# Side-chain changes in a minibinder against ribosome hibernation promoting factor

A helical tyrosine, with a broad ring and a hydrogen-bonding hydroxyl, marks the site studied on ribosome hibernation promoting factor from Cellvibrionales. Beside it lie a hydrophobic patch and loops bearing charged residues. The binder was a 93-residue helical miniprotein.

Target sequence: MQINITGHHVEITDAIRDAVNAKMEKIQQQFPDVASIHVIATVEKHEQIAEASTHYLGQDVSAKAKAGDLYQAINEMTSKLTSLMKRQKEKVKSHSHEKPLAVEEIATETEIEIEQD

Starting binder: NLFAVPMFDAYVLAETANPKQKRLLQRFIRLAHRFSRADYDGDHRRMRRLVRQIRRAARQLAKEGDSKLWRGFIRNLRRRIREAEEELAAAAQ

Predicted complex (target, then binder):
């Protein structure tokens, strides 16, 4: 897996790089189909921002978090990214359970089973 | 926040710090947050007071560890203190 880290108004130090790499590697362990993750860390005068974007199971997934320090922003972003990827994984697994559409099962009543998320 | 990088370093170091180190790291983090708030408010007197407190905290922290990560943290912290002092001196002119 490839992890690209970009800093806006902040030098990506070894501490930041190692921490982000470790968090993204844990995500890859949980979601092995991820090929790459791009992380952007932005430092503003008053707020810090962490963003991550990836392509997972046919969907572009991105997460963004703002906090009073970069450590918290990265942690919140990582949590949001994990939740979004879990949702996508569950969505794809749910659709991979083939449900045959039997035409003769369409009743004259409103009892129609539609696969919805 | 001018102290964003050393705050990040401090959080990482605190994960494996002994109780004394953690207390000092957490104090630095609180001071840095207050500095960011004072900067947002344009309160230069409070900023100067906080920079002095941060400088004192940095001197204490410099005595508490010597790992590669710790040395990098102190280097980053000292650089940001110098930058803050320069900005505040320029604002006073």
């Amino acid at each position: 897996m490839q992890i690209n880290i970009t800093g806006h108004h902040v030098e990506i130090t070894d501490a930041i790089r190692d921490a982000v790499n470790a968090k993204m590697e844990k995500i890859q362990q949980q979601f092995p189909d991820v090929a790459s993750i791009h992380v952007i860390a932005t430092v503003e005068k008053h707020e810090q921002i962490a963003e991550a974007s990836t392509h997972y199971l046919g969907q572009d997934v991105s997460a963004k978090a703002k906090a009073g320090d970069l450590y918290q922003a990265i942690n919140e972003m990582t949590s949001k990214l994990t939740s979004l990827m879990k949702r996508q994984k569950e969505k794809v697994k749910s659709h991979s359970h083939e449900k045959p559409l039997a035409v003769e099962e369409i009743a004259t009543e409103t009892e129609i089973e539609i696969e919805q998320d | 926040n001018l102290f964003a990088v050393p705050m990040f370093d401090a959080y990482v170091l605190a994960e494996t710090a002994n109780p004394k180190q953690k207390r000092l790291l957490q104090r630095f983090i609180r001071l840095a947050h207050r500095f960011s708030r004072a900067d947002y408010d344009g309160d230069h007197r409070r900023m100067r007071r906080l920079v002095r407190q941060i400088r004192r905290a940095a001197r204490q922290l410099a005595k508490e560890g010597d790992s590669k990560l710790w040395r990098g943290f102190i280097r980053n912290l000292r650089r940001r203190i110098r930058e803050a002092e320069e900005e505040l001196a320029a604002a006073a002119q």

All structures and binding effects described here were computed and would need to be confirmed by experiment.

Initially, the binder's first helix laid F8 against the hydrophobic patch and Y11, V12 and E15 around the tyrosine, target Y71. Its second helix faced the loops carrying target K45, H46, G68 and D69. Each candidate was made from, and compared with, the best design so far, termed the template.

## A4R+N76Y

Computed binding placed A4R+N76Y far below the template. Binder A4 had rested against target V43, and N76, in the fourth helix, had grazed target T13. The candidate could not be positioned reliably on the target. Either larger side chain may have caused crowding.

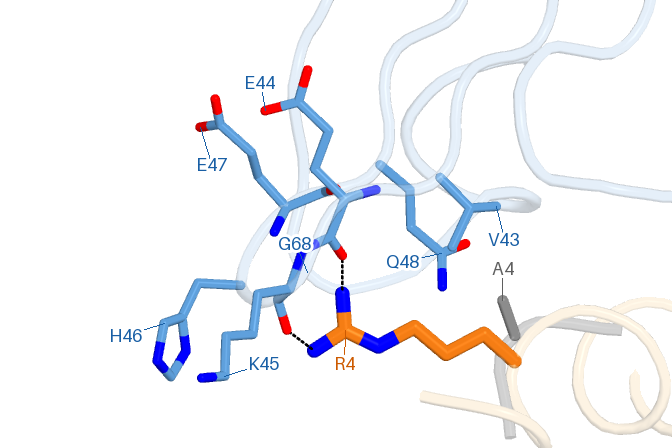
A4R beside target V43 to Q48 and G68, with the old side chain gray, the new one orange and target residues blue. Throughout, dashed lines are the polar contacts of just the one model drawn; only those that persist from model to model count as bonds in the text.

## N1Y+D9A

For N1Y+D9A, predicted affinity fell relative to the template. The binder's terminal residue exchanged backbone hydrogen bonds with target E44 and K45 for contact with target V43, while position 9 remained marginal. Binder Y11 also lost its bond to target Q72, and binder D39 its salt bridge to target K45, suggesting a poor trade of polar contacts for packing.

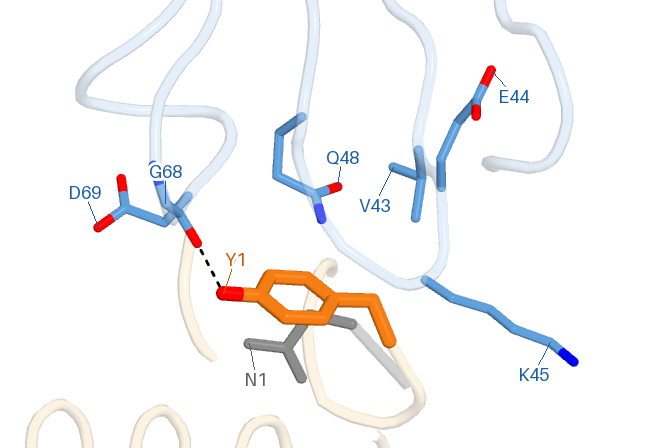
N1Y with target V43, E44, K45, Q48, G68 and D69.

## M7G+D39E

The affinity of M7G+D39E was predicted to sink far below the template's. Binder M7 no longer reached target D69, and glutamate at 39 failed to keep the salt bridge to target K45. Binder N1 lost its backbone bonds too. Glycine may have loosened the first helix, but the two changes were not separated.

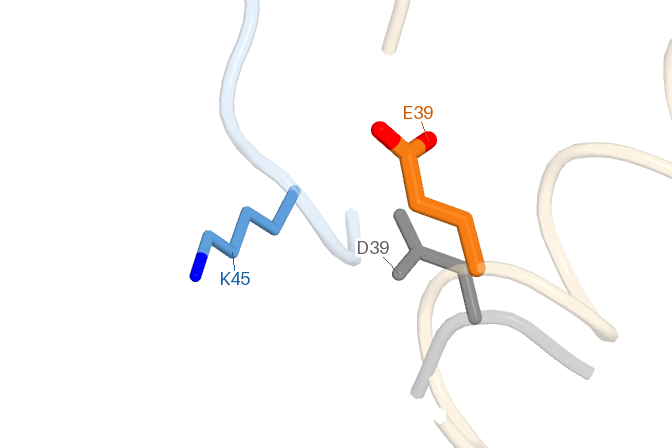
D39E beside target K45.

## Y11E+D39E

With Y11E+D39E in the binder, the modelled complex was far less stable. Binder Y11 had hydrogen-bonded to target D69 and Q72; glutamate lost those bonds and brought a like charge near D69. Position 39 again lost target K45, suggesting that this pairing depended on length as well as charge.

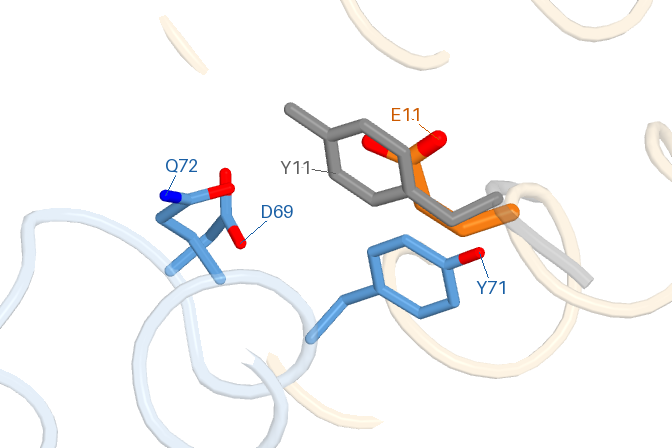
Y11E with target D69, Y71 and Q72.

## F3L

Benchmarked against the template, F3L ranked higher for predicted binding and was carried forward. Neither residue at this binder loop position held a steady target contact. Binder E15 settled against target Y71, but N1's backbone bonds and Y11's bond to target Q72 disappeared, so the contacts did not readily explain the gain.

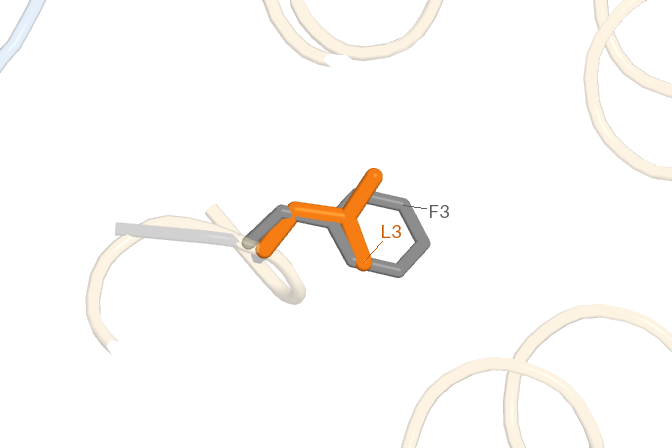
F3L, with no target residue close enough to be drawn.

## R37K+G72E

The calculations placed R37K+G72E above the template, and both changes were kept. Binder position 37 stayed out of contact, E72 approached the like-charged target D14, and binder N1 gained contact with target Q48. Replacing glycine may have steadied the fourth helix despite the repulsion, although neither change was tested alone.

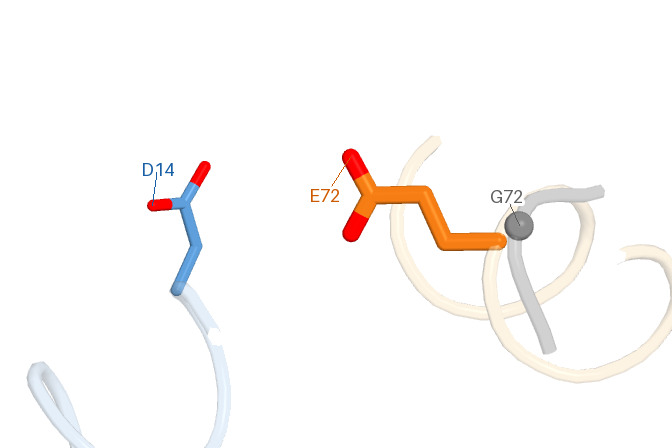
G72E near target D14.

## A4P

For A4P, predicted affinity dropped far below the template's. Proline kept alanine's contact with target V43 and added target Q48, which binder N1 lost. Its rigid ring may have distorted the start of the first helix or crowded a space suited to a methyl group.

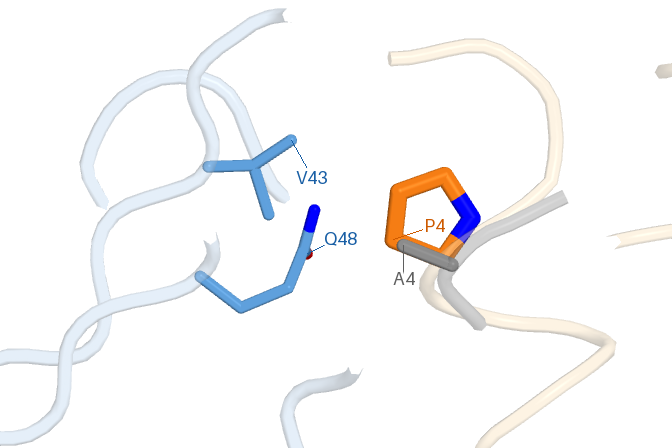
A4P with target V43 and Q48.

## F8L+D9Q

The affinity of F8L+D9Q was expected to fall below the template's. Binder F8 had spanned target A15, I16, A19, L70, Y71 and I74, whereas leucine reached only I16, A19 and Y71. Binder Q9 leaned on target A15, apparently without compensating for the less completely filled patch.

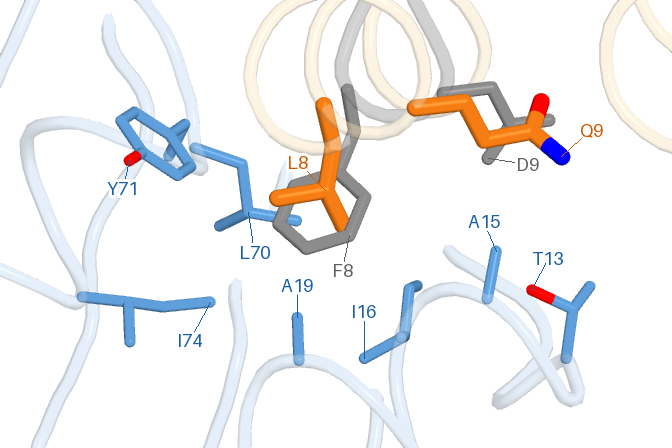
F8L and D9Q with target T13, A15, I16, A19, L70, Y71 and I74.

## E15F

Once the binder acquired E15F, the predicted complex became far less stable. Phenylalanine still lay against target Y71 but could not form glutamate's hydrogen bond. This position seemed to need a partner for the tyrosine hydroxyl more than extra hydrophobic surface.

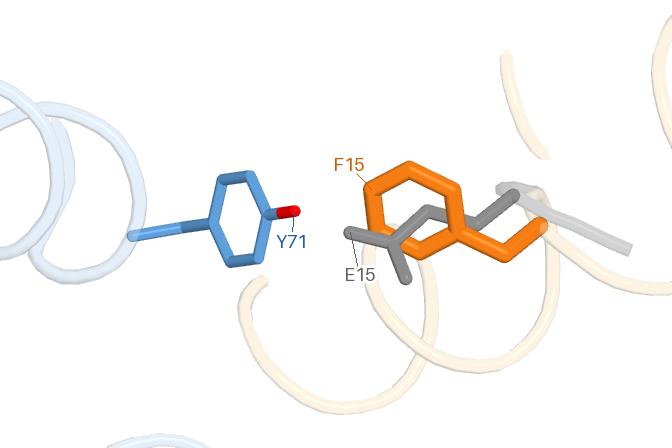
E15F beside target Y71.

## S36R

Compared with the template, S36R ranked higher for predicted binding and replaced it. Binder S36, initially bonded to the backbone of target K45, by now had no steady contact. Arginine lay along target H46 and G68, hydrogen-bonding to both backbones and to the histidine side chain. Its reach and multiple donors probably allowed it to bridge the loops.

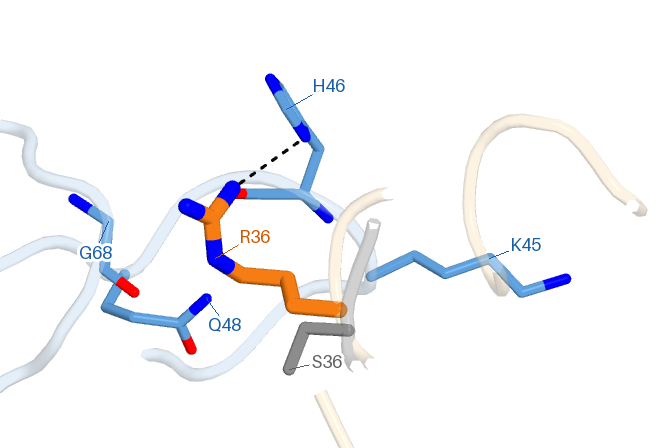
S36R with target K45, H46, Q48 and G68.

## R59D+Q60E

Modelling put R59D+Q60E below the template for binding. Both positions, in the binder's third helix, lacked steady target contacts before and after. Added negative charge may have been unfavorable near an acidic target, but no direct contact explained the loss.

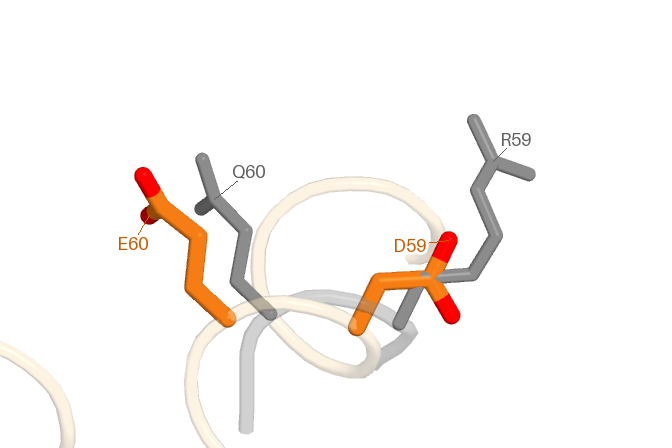
R59D and Q60E, with no target residue close enough to be drawn.

## H33K+R36Q

For H33K+R36Q, computed affinity fell sharply. Binder H33 had rested against target G68 and D69 and hydrogen-bonded to the latter; lysine offered a salt bridge to D69 instead. Glutamine at 36 merely brushed target Q48 and G68, and binder D39 lost its salt bridge. The new ion pair apparently could not replace the dismantled network.

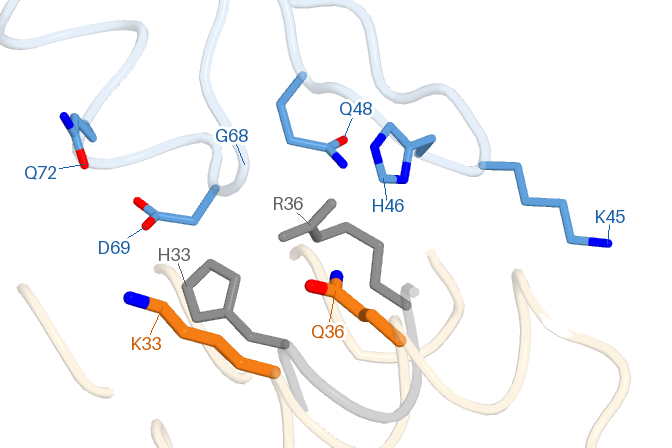
R36Q and H33K with target K45, H46, Q48, G68, D69 and Q72.

## Y11N

The affinity of Y11N was predicted to drop far below the template's. Asparagine retained contact with target Y71 but lacked the tyrosine's hydrogen bonds to target D69 and Q72. Since this neutral replacement fared poorly, as had the candidate containing glutamate, the ring's reach and hydroxyl probably mattered beyond any charge repulsion.

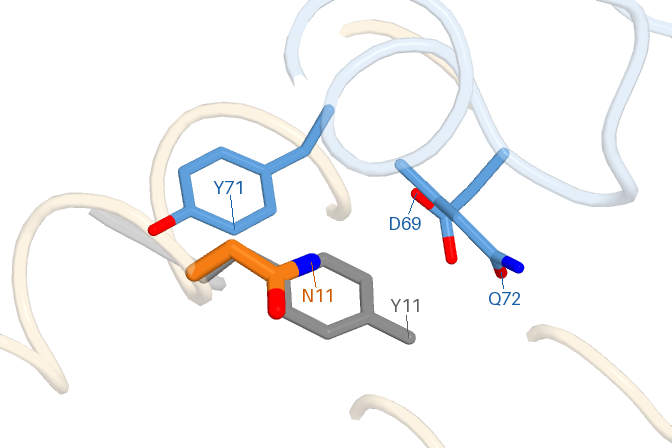
Y11N with target D69, Y71 and Q72.

## E15K

With E15K introduced, the complex was expected to be far less stable. Lysine scarcely reached target Y71, losing glutamate's hydrogen bond and close fit. Like phenylalanine, it could not accept a hydrogen bond, which pointed to a need for an acceptor here.

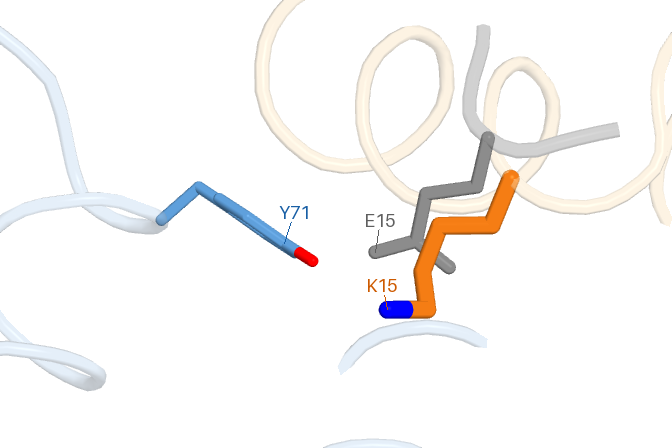
E15K beside target Y71.

## F8Y+D39A

Against the template, F8Y+D39A ranked far lower for predicted binding. No dependable bound arrangement emerged. Tyrosine would have pushed a hydroxyl into the patch occupied by binder F8, while alanine removed the charge paired with target K45. Either could have been responsible.

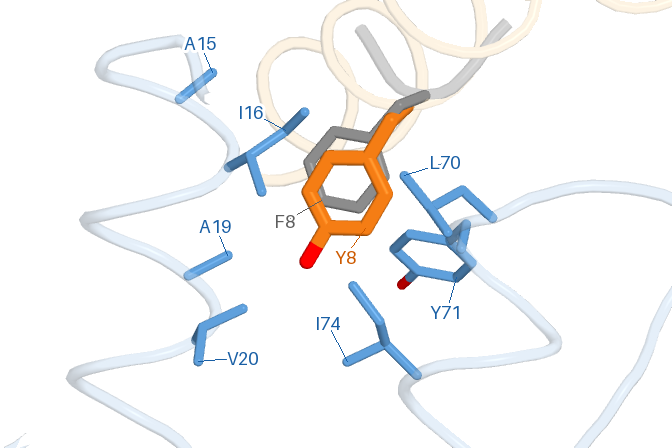
F8Y with target A15, I16, A19, V20, L70, Y71 and I74.

## F8M+L69Q

Computed binding placed F8M+L69Q far beneath the template. Methionine kept much of the patch but missed target A15 and A19. Binder position 69 traded a glancing contact with target A15 for a hydrogen bond to target D18, while binder V12 shifted off target Y71. A flexible chain may have filled the patch less well than a flat ring, though its effect was not isolated.

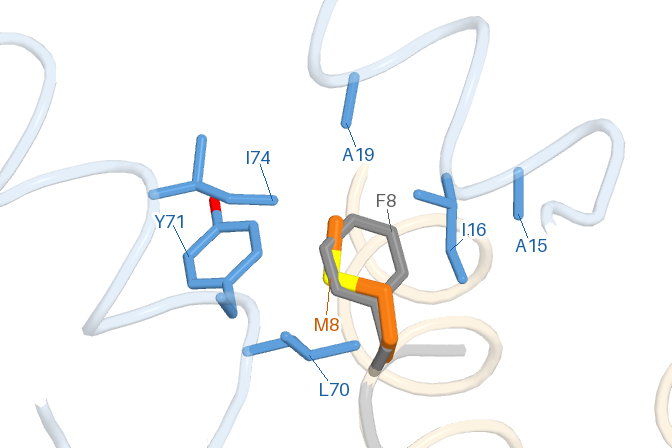
F8M with target A15, I16, A19, L70, Y71 and I74.

## N1T+V12W

For N1T+V12W, predicted affinity declined. Threonine touched target K45 in place of asparagine's contacts with target E44 and Q48. Tryptophan kept valine's contact with target Y71 and spread across target A15, D18, A19 and A22. However, binder Y11 and H33 lost their hydrogen bonds to target D69, suggesting that the added bulk displaced the binder.

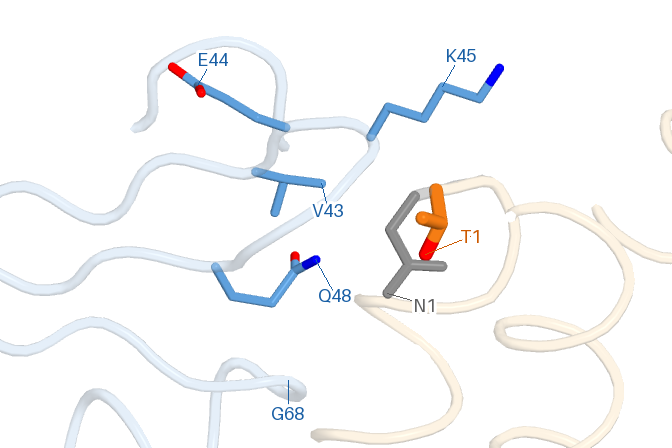
N1T with target V43, E44, K45, Q48 and G68.

## I29L

The affinity of I29L was predicted to stay about level with the template's, and the change was not kept. Neither isomer at this position in the binder's second helix made steady contact with the target.

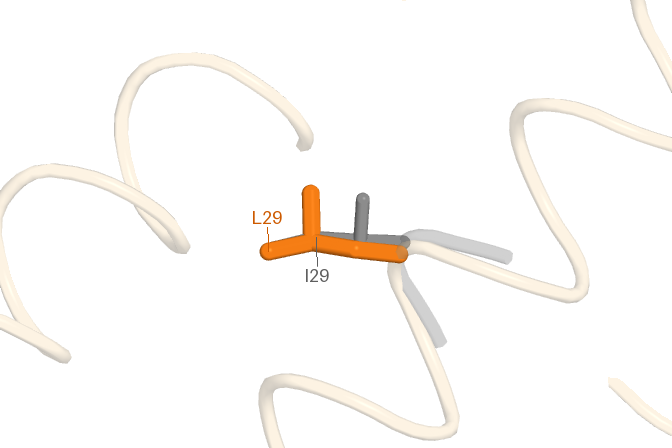
I29L, with no target residue close enough to be drawn.

## The final design

The best design carried F3L+S36R+R37K+G72E. It ranked far above the starting binder for predicted binding, and its interface was modelled with confidence.

Final binder: NLLAVPMFDAYVLAETANPKQKRLLQRFIRLAHRFRKADYDGDHRRMRRLVRQIRRAARQLAKEGDSKLWREFIRNLRRRIREAEEELAAAAQ

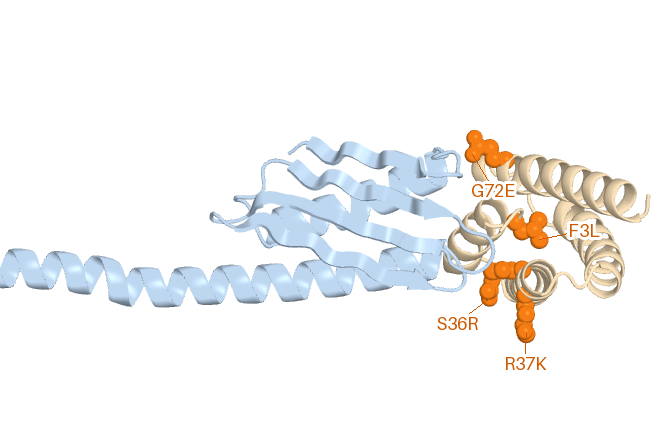
The final complex, with the target pale blue, the binder pale orange and side chains differing from the start as orange spheres.

## What the target wants from a binder

On the binder's first helix, the predictions favored phenylalanine at 8 to fill the hydrophobic patch, tyrosine at 11 to reach target D69 and Q72, and glutamate at 15 to hydrogen-bond with target Y71. Alanine at 4 and valine at 12 supplied compact packing, and N1 met the backbone of target E44. On the second helix, they favored arginine at 36 to bridge target H46 and G68, histidine at 33 against target D69, and aspartate at 39 against target K45. Evidence for positions 1, 8, 12, 33 and 39 came only from paired changes.

The predictions argued against proline at 4, short polar residues at 11 and loss of the acceptor at 15. More tentatively, they disfavored replacing the ring at 8, adding bulk at 4 or 12, and acidifying positions 59 and 60. New contacts generally did not pay when they cost the existing hydrogen bonds around target D69 and Y71.